# Editing a nanobody against a DUF4168 protein

The target is a DUF4168 domain-containing protein from an unclassified Moorena.

Target sequence: MVGCSSSPDPDPTAAIPTVASSEVKSQELKNYAKAVLAIDQNRQGVYEDIQELTKDKDKIVPEINCTQVKTIAALRRNIRDLAVNYCNRSKTIAESHDLTISRFNSITVSAQSDQKLQRRIHNELVRLQQN

Starting nanobody, numbered sequentially along the chain: EVQLVESGGGLVQPGGSLRLSCAASGSTFRFQAMAWYRQAPGKGRELVAGIDFWGSTKYADSVKGRFTISRDNAKNTLYLQMNSLRPEDTAVYYCAFSEILVPTPDSRVYWGQGTLVTVSS

Predicted complex (target, then binder):
């Protein structure tokens, strides 16, 4: 008689390394803010395209998470193509601002729970918008 | 200064759809967390959907798969697409704007006046 494994474990390989606010230097923070602003502009256009593709069939616009390959692979072909292009362009944008995509994602994940880092990013985004 | 005005509510039959809009003004809209809350008669306000500064979304379990939050920075507008509406979705819907990057219950929040959604046959 063979028993099945009784519980699902969390996927430990899904964890993105975090960084402390003090580990993000001033210039890196400025580069991050520029990259995330440029990525945000591109995301708005991609989202509008996805809305058009989903309005008659799915009526639900899927969330795109570039770090979760399975969620991208599960999308319908035409939506998946937009998501892959968005993710590739986002990587290129980060790299053009001297950030690896891995480092960009670490700062993003860390900022979602680190209020000091959030405030530093917010202040830099405000400065950039004023110029 | 942020000013929020909701629209798009109304009476709809079960299974129907509505799209709520929230027109926001202010230079910080693109860099702030935004959310939709609702309040049914005799109940407190509850989070329906949120979108953070990075565009990451979250949903109440009761609406996941049926509602979609989105925003359009060019039009300074926050949206809630509500599909497969049910009588329990009946509530006043409020948009909410936070001055921090991630919506939390403790952050300073600006509220709109609300738009009524009634789902009834």
């Amino acid at each position: 008689m063979v028993g099945c494994s009784s519980s699902p474990d969390p996927d430990p390989t899904a964890a993105i390394p975090t960084v402390a606010s003090s580990e993000v230097k001033s210039q890196e923070l400025k580069n991050y803010a520029k990259a995330v602003l440029a990525i945000d502009q591109n995301r708005q256009g991609v989202y509008e395209d996805i809305q058009e593709l989903t309005k008659d069939k799915d009526k639900i616009v899927p969330e795109i998470n570039c770090t979760q390959v399975k969620t991208i692979a599960a999308l319908r072909r035409n939506i998946r193509d937009l998501a892959v292009n968005y993710c590739n362009r986002s990587k290129t944008i980060a790299e053009s601002h001297d950030l690896t995509i891995s480092r960009f994602n670490s700062i993003t994940v860390s900022a979602q729970s680190d209020q000091k880092l959030q405030r530093r990013i917010h202040n830099e985004l405000v400065r950039l918008q004023q110029n | 200064e942020v000013q929020l005005v909701e629209s798009g509510g109304g009476l709809v039959q079960p299974g129907g759809s509505l799209r709520l809009s929230c027109a926001a003004s202010g230079s910080t809209f693109r860099f702030q967390a935004m959310a939709w809350y609702r309040q049914a008669p005799g109940k407190g306000r509850e989070l329906v959907a949120g979108i953070d500064f990075w565009g990451s979304t979250k949903y109440a379990d009761s609406v996941k798969g049926r509602f979609t939050i989105s925003r359009d920075n060019a039009k300074n507008t926050l949206y809630l697409q509500m599909n497969s509406l049910r009588p329990e979705d009946t509530a006043v819907y409020y948009c909410a704007f936070s001055e921090i990057l991630v919506p939390t219950p403790d952050s300073r929040v600006y509220w709109g006046q609300g738009t009524l959604v009634t789902v009834s046959s």

All structures and binding outcomes here come from computed predictions, not from measurements.

## W54F and S56N

Q: The starting binder is the baseline, and it has no reliable pose from which to read contacts. What if its CDR2 loop takes W54F and S56N?

A: The mutant is predicted to bind worse. Its pose is also uncertain, so contacts offer no explanation.

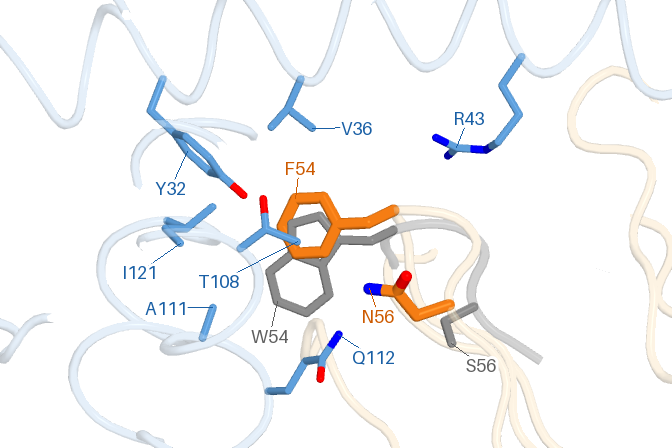
W54F and S56N with target Y32, R43 and Q112, showing old side chains in gray, new ones in orange and target residues in blue. Throughout, dashed lines are the polar contacts of just the one model drawn; a bond that most other predictions lack is treated as absent in the text.

## W54L, S56H and L101Q

Q: What comes of combining W54L and S56H in CDR2 with the polar L101Q in CDR3?

A: Predicted binding is worse. No dependable pose emerges, and the edits cannot be judged separately.

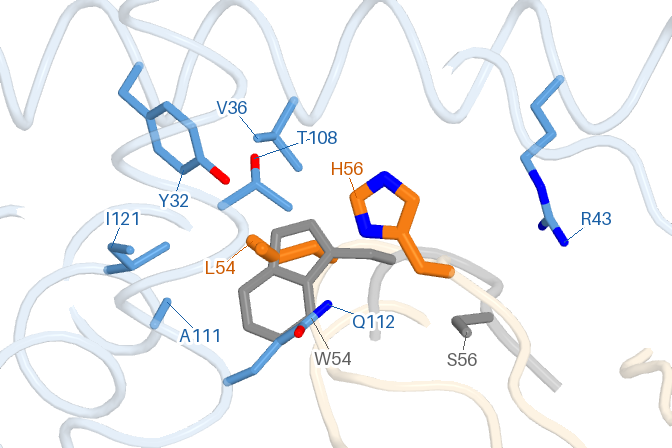
W54L and S56H with target Y32, V36 and Q112.

## R30S, W54F and K58S

Q: R30S in CDR1 and K58S in CDR2 remove positive charges. How do they fare alongside W54F?

A: This mutant is predicted to bind worse, and its placement remains unresolved.

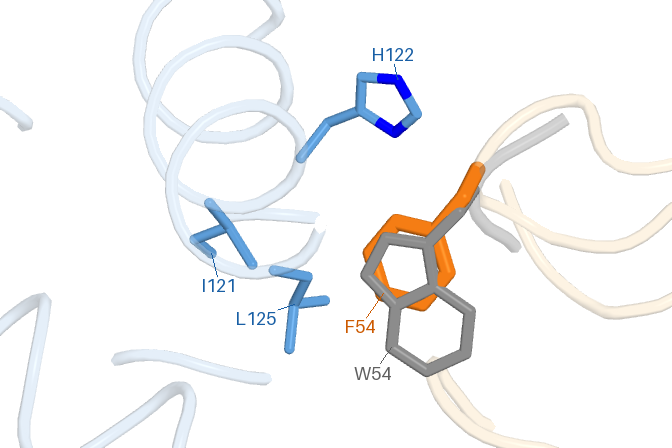
W54F with target I121, H122 and L125, the old binder laid onto the new pose.

## W54Y

Q: W54Y exchanges an indole ring for a phenol in CDR2. What does that do alone?

A: With tyrosine here, the nanobody is predicted to bind worse. Neither model is firm enough to show why.

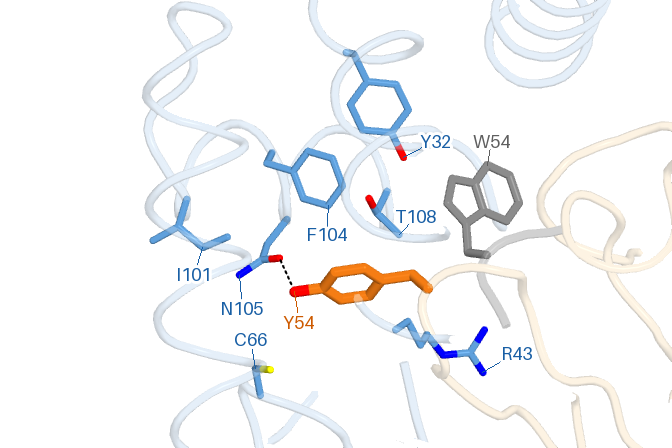
W54Y with target Y32, F104 and T108.

## R30E and F31R

Q: In CDR1, R30E reverses a charge and F31R replaces a ring with a cation. What follows?

A: Binding is expected to be worse, again without a trustworthy pose.

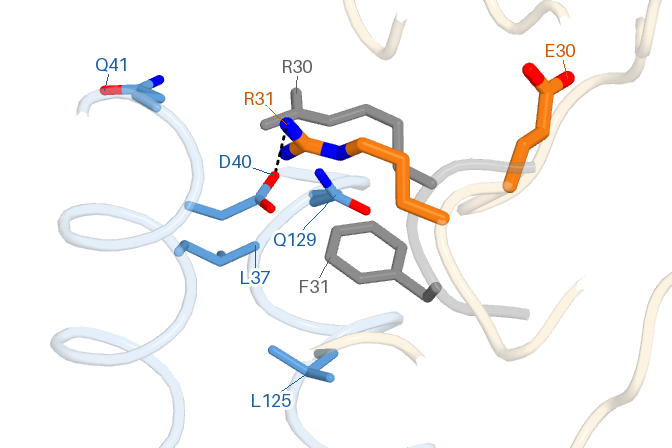
R30E and F31R with target L37, D40 and L125.

## F31Q and T57Y

Q: F31Q takes an aromatic ring out of CDR1, while T57Y adds one to CDR2. What is the effect?

A: The mutant is predicted to bind worse, with a placement too uncertain to interpret. The starting design remains the baseline.

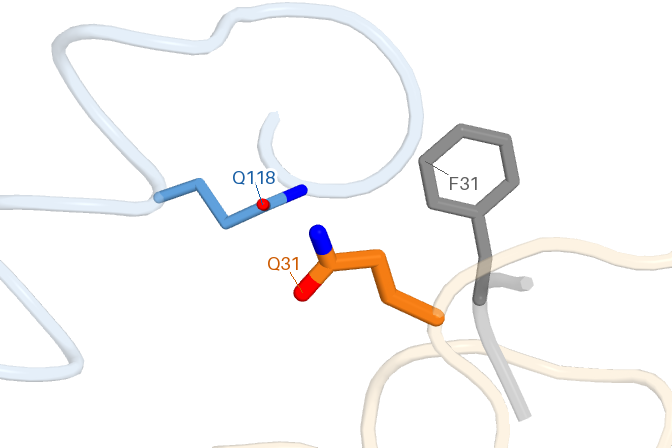
F31Q with target Q118, the old binder laid onto the new pose.

## G55H and E99T

Q: G55H adds a side chain in CDR2, and E99T removes a charge in CDR3. How does the pair fare?

A: The mutant is predicted to bind better and becomes the baseline. A credible pose appears, with binder H55 against target R43 and binder T99 grazing target H122. The added ring may help seat CDR2, but either edit could be responsible.

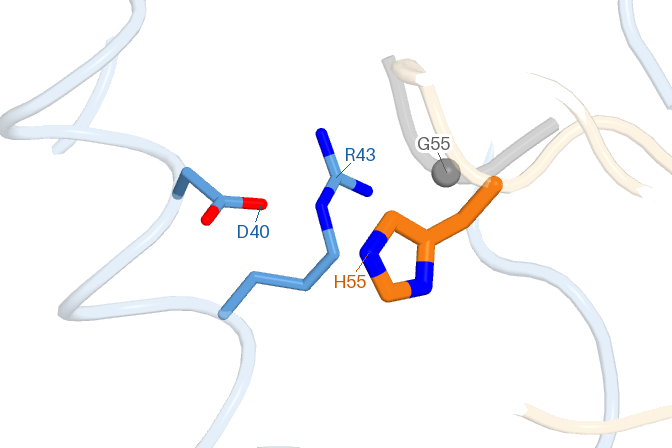
G55H with target D40 and R43.

## L101F and V102L

Q: In CDR3, binder L101 rests on target Q118, I121 and H122, along a helix, and binder V102 also meets Q118. What if L101F and V102L enlarge both side chains?

A: Predicted binding is worse, and the pose becomes uncertain again. The extra bulk may fit poorly against the helix, though there are no reliable contacts to confirm this.

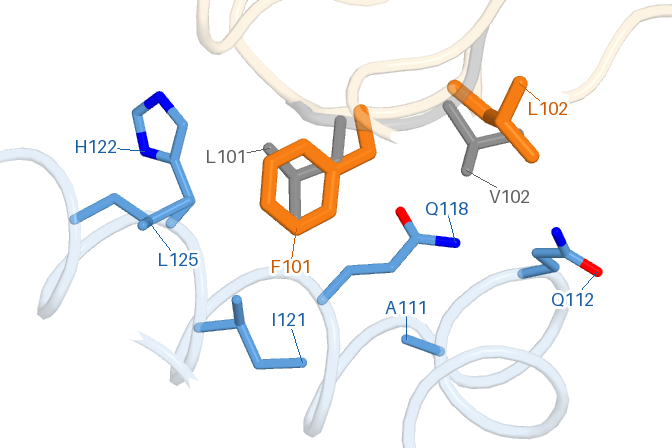
L101F and V102L with target Q118, I121 and H122.

## K58E and I100V

Q: Binder K58 in CDR2 has no lasting contact with the target, and I100 in CDR3 only brushes target Q118. What happens when K58E reverses the charge and I100V trims the side chain?

A: This mutant is predicted to bind far worse and has no settled pose. The sparse contacts of the old residues do not explain so large a drop.

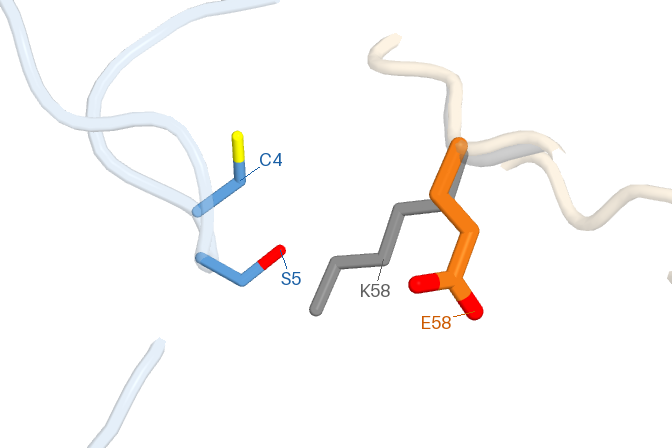
K58E with target C4 and S5, the mutant laid onto the baseline's pose.

## I100T

Q: Binder I100, at the edge of target Q118, is branched and hydrophobic. I100T keeps the branch in a smaller side chain with a hydroxyl. How does it compare?

A: The mutant is predicted to bind far better, and I100T joins the baseline. T100 itself still only skims target Q118, so the gains lie elsewhere. Binder F31 now meets target H122, binder D72 hydrogen-bonds to target Q44, and the backbone of binder L101 bonds to target Q118, although binder V102 stops packing there. Threonine may let CDR3 settle in a way that seats the whole binder more closely.

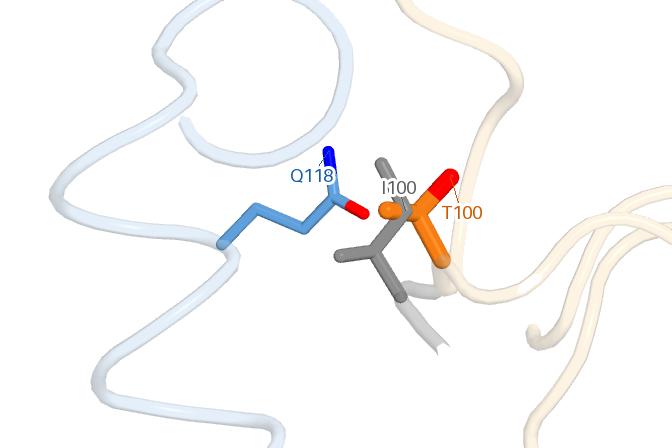
I100T with target Q118.

## L101V and T104D

Q: Binder L101 now lies across target Q118, I121, H122 and L125, while T104, further along CDR3, leans on target Q115. What do the shorter L101V and the acidic T104D do together?

A: Binding is predicted to be far worse. Binder V101 retains only target H122 and lacks the backbone bond to target Q118, while binder D104 hardly reaches target Q115. Among other rearrangements, binder R30 loses its salt bridge to target D40. Valine is probably too short to cover this helix face, but the aspartate may share the blame.

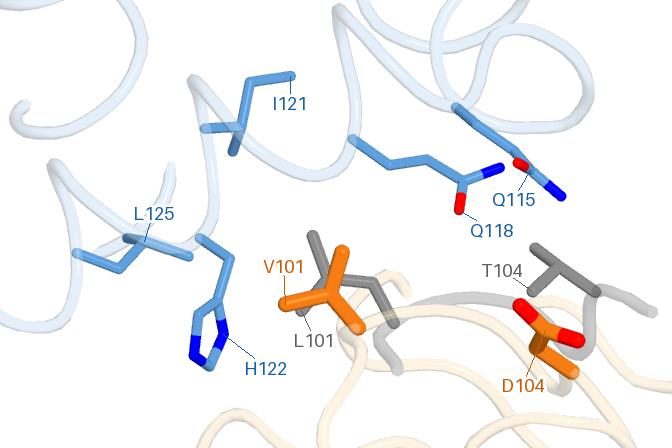
L101V and T104D with target Q115, Q118, I121, H122 and L125.

## R30L, S56G and T57S

Q: Binder R30 pairs with target D40. In CDR2, S56 lightly touches target E63 and Q112, and binder T57 hydrogen-bonds to that same E63. What comes of R30L, S56G and T57S?

A: The mutant is predicted to bind far worse, and its pose is no longer dependable. Leucine cannot form a salt bridge, which is a plausible cause, though glycine and serine might also loosen CDR2.

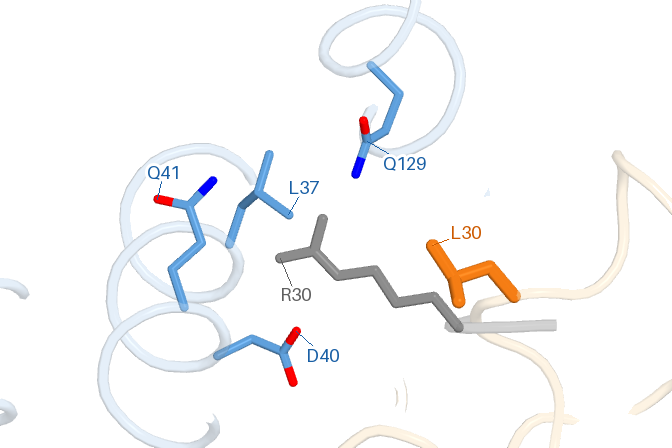
R30L with target L37, D40 and Q41, the mutant laid onto the baseline's pose.

## F31Y, W54F and H55R

Q: Binder F31 sits among target L37, H122, L125, V126 and Q129. Binder W54 hydrogen-bonds to target Y32 and covers target T108, A111 and Q112, while binder H55 lies against target R43. How do F31Y, W54F and H55R fare?

A: Predicted binding is worse. The pose shifts, binder Y31 misses target V126, and binder F54 keeps the packing without the hydrogen bond. Binder R55 forms a salt bridge with target D40 as binder R30 loses its own, and it also brings a positive charge close to target R43. That repulsion may offset the new pairing, but no single edit is isolated.

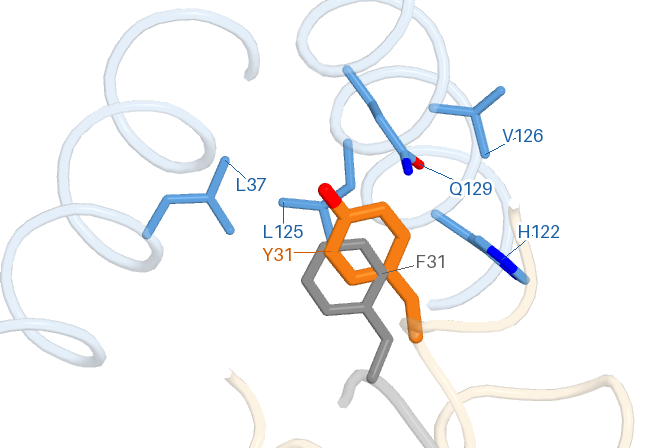
F31Y with target L37, H122, L125, V126 and Q129.

## T57R and T100S

Q: Binder T57 bonds to target E63, and binder T100 just reaches target Q118. What if T57R brings a long cation and T100S removes a methyl group?

A: The pair is predicted to bind worse. Binder R57 lies against target E63 and bonds to the backbone of target V61 instead. Binder S100 makes no stable contact, and its neighbor L101 loses its backbone bond to target Q118 and its packing against target Q118 and L125. Threonine's combination of branching and polarity may help position CDR3, although the arginine could contribute to the loss.

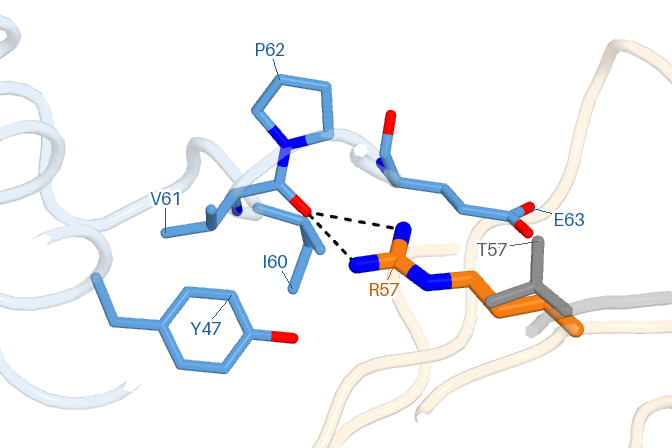
T57R with target I60, V61 and E63.

## Q32Y, T99D and V102T

Q: Binder Q32 in CDR1 and T99 in CDR3 both graze target H122. Binder V102 rests on target Q112 and bonds through its backbone to target Q118. What follows from Q32Y, T99D and V102T?

A: This mutant is predicted to bind better, so all three edits enter the baseline. Binder T102 keeps valine's contacts and adds a side-chain hydrogen bond to target Q118. Binder Y32 has no persistent contact, and D99 still only grazes target H122. A hydroxyl on a valine-shaped side chain is the most visible explanation, but it is not tested alone.

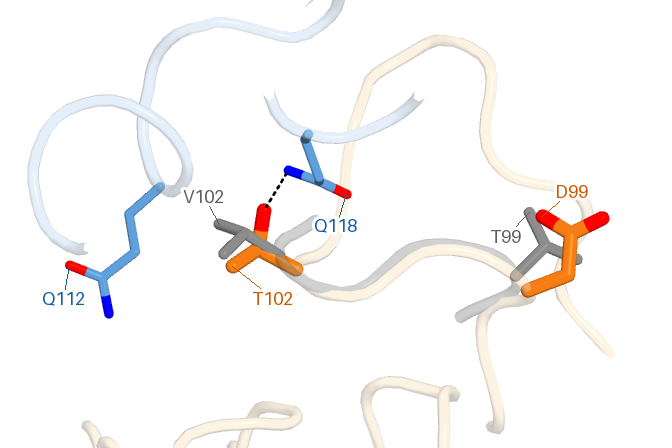
V102T and T99D with target Q112 and Q118.

## F31L, F53I and H55N

Q: Binder F31 spans target L37 and the helix stretch from H122 to Q129. In CDR2, F53 presses on target V36 and L125, and binder H55 on target R43. What if F31L, F53I and H55N replace all three rings?

A: Binding is expected to be far worse. Binder L31 no longer packs against target L37 or H122, though its backbone bonds to the latter. Binder I53 only brushes target I121 and L125, while binder N55 stays on target R43. The smaller side chains at 31 and 53 probably leave this largely hydrophobic surface underfilled, but the share of each edit is unknown.

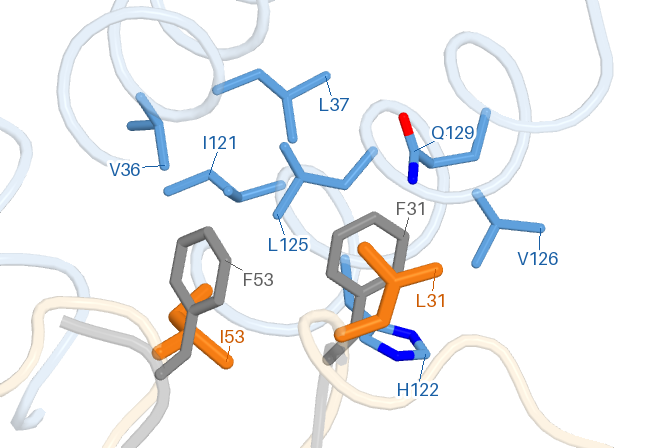
F31L and F53I with target V36, L37, H122 and L125.

## W54F

Q: Binder W54 covers target T108, A111 and Q112 and hydrogen-bonds to target Y32. What does W54F, a ring with no such donor, do alone?

A: Predicted binding is about the same, and the baseline keeps tryptophan. Binder F54 preserves the packing but not the bond to target Y32. Binder T57 also loses its bond to target E63, while some packing is gained elsewhere. In this pose, the ring's packing seems to matter more than its hydrogen bond.

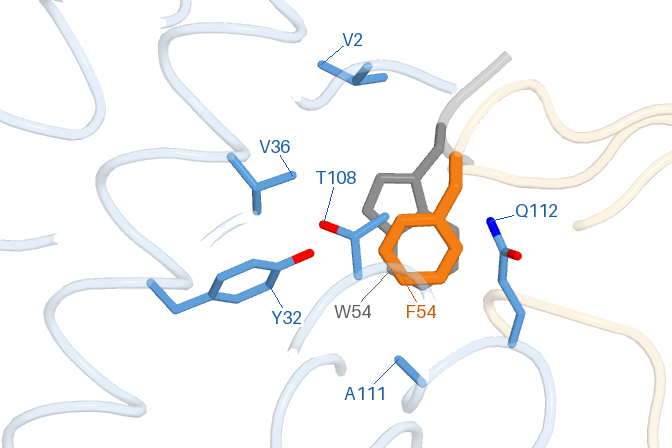
W54F with target Y32, T108, A111 and Q112.

## F31A

Q: The ring of binder F31 touches target L37, H122, L125, V126 and Q129. What happens when F31A reduces the side chain to a methyl group?

A: The mutant is predicted to bind far worse. Binder A31 holds no lasting contact. Binder Y32 now meets target H122 and L125, but the links from binder R30, T57 and the L101 backbone to target D40, E63 and Q118, respectively, disappear. This single edit suggests that F31 is an anchor on which contacts in all three loops depend.

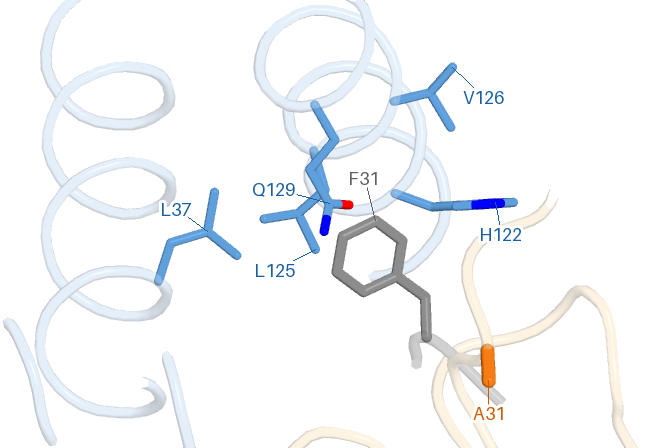
F31A with target L37, H122, L125, V126 and Q129.

## The design with Q32Y, G55H, E99D, I100T and V102T

The best design overall carries these five edits, with position 99 reaching aspartate by way of threonine. It is predicted to bind far better than the start, and its modelled interface is confident.

Final nanobody: EVQLVESGGGLVQPGGSLRLSCAASGSTFRFYAMAWYRQAPGKGRELVAGIDFWHSTKYADSVKGRFTISRDNAKNTLYLQMNSLRPEDTAVYYCAFSDTLTPTPDSRVYWGQGTLVTVSS

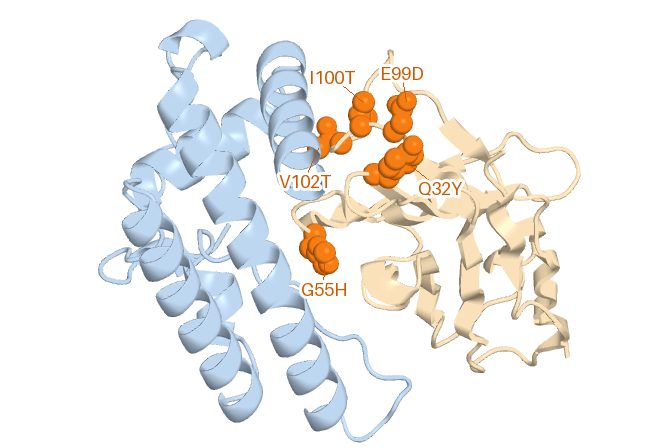
The whole final complex, with the target in pale blue, the binder in pale orange and the side chains that differ from the start as orange spheres.

## What this target wants from a binder

The predictions favor large hydrophobic side chains against the target's helices. Binder F31 is the best-supported anchor, reaching from target L37 to H122, L125, V126 and Q129. Binder F53 covers target V36 and L125, and binder L101 runs along the target helix from Q118 to L125. At binder position 54, either tryptophan or phenylalanine suits the patch at target T108, A111 and Q112.

Around this core, the favored design matches the target's polar groups. Binder R30 and D106 form salt bridges with target D40 and R119, respectively. Binder D52, T57 and T102 hydrogen-bond to target Q112, E63 and Q118, in that order, and binder H55 and T104 rest on target R43 and Q115. Framework residues T68 and N83 reach the target loop at I60 and D58. Threonine is strongly preferred to isoleucine at binder position 100, apparently for its effect on other contacts.

The predictions argue most directly against removing the ring of binder F31. With less certainty, since these edits come in combinations, they also disfavor shrinking binder F53, resizing L101, removing the charge of R30, reversing that of K58, and placing an arginine beside target R43.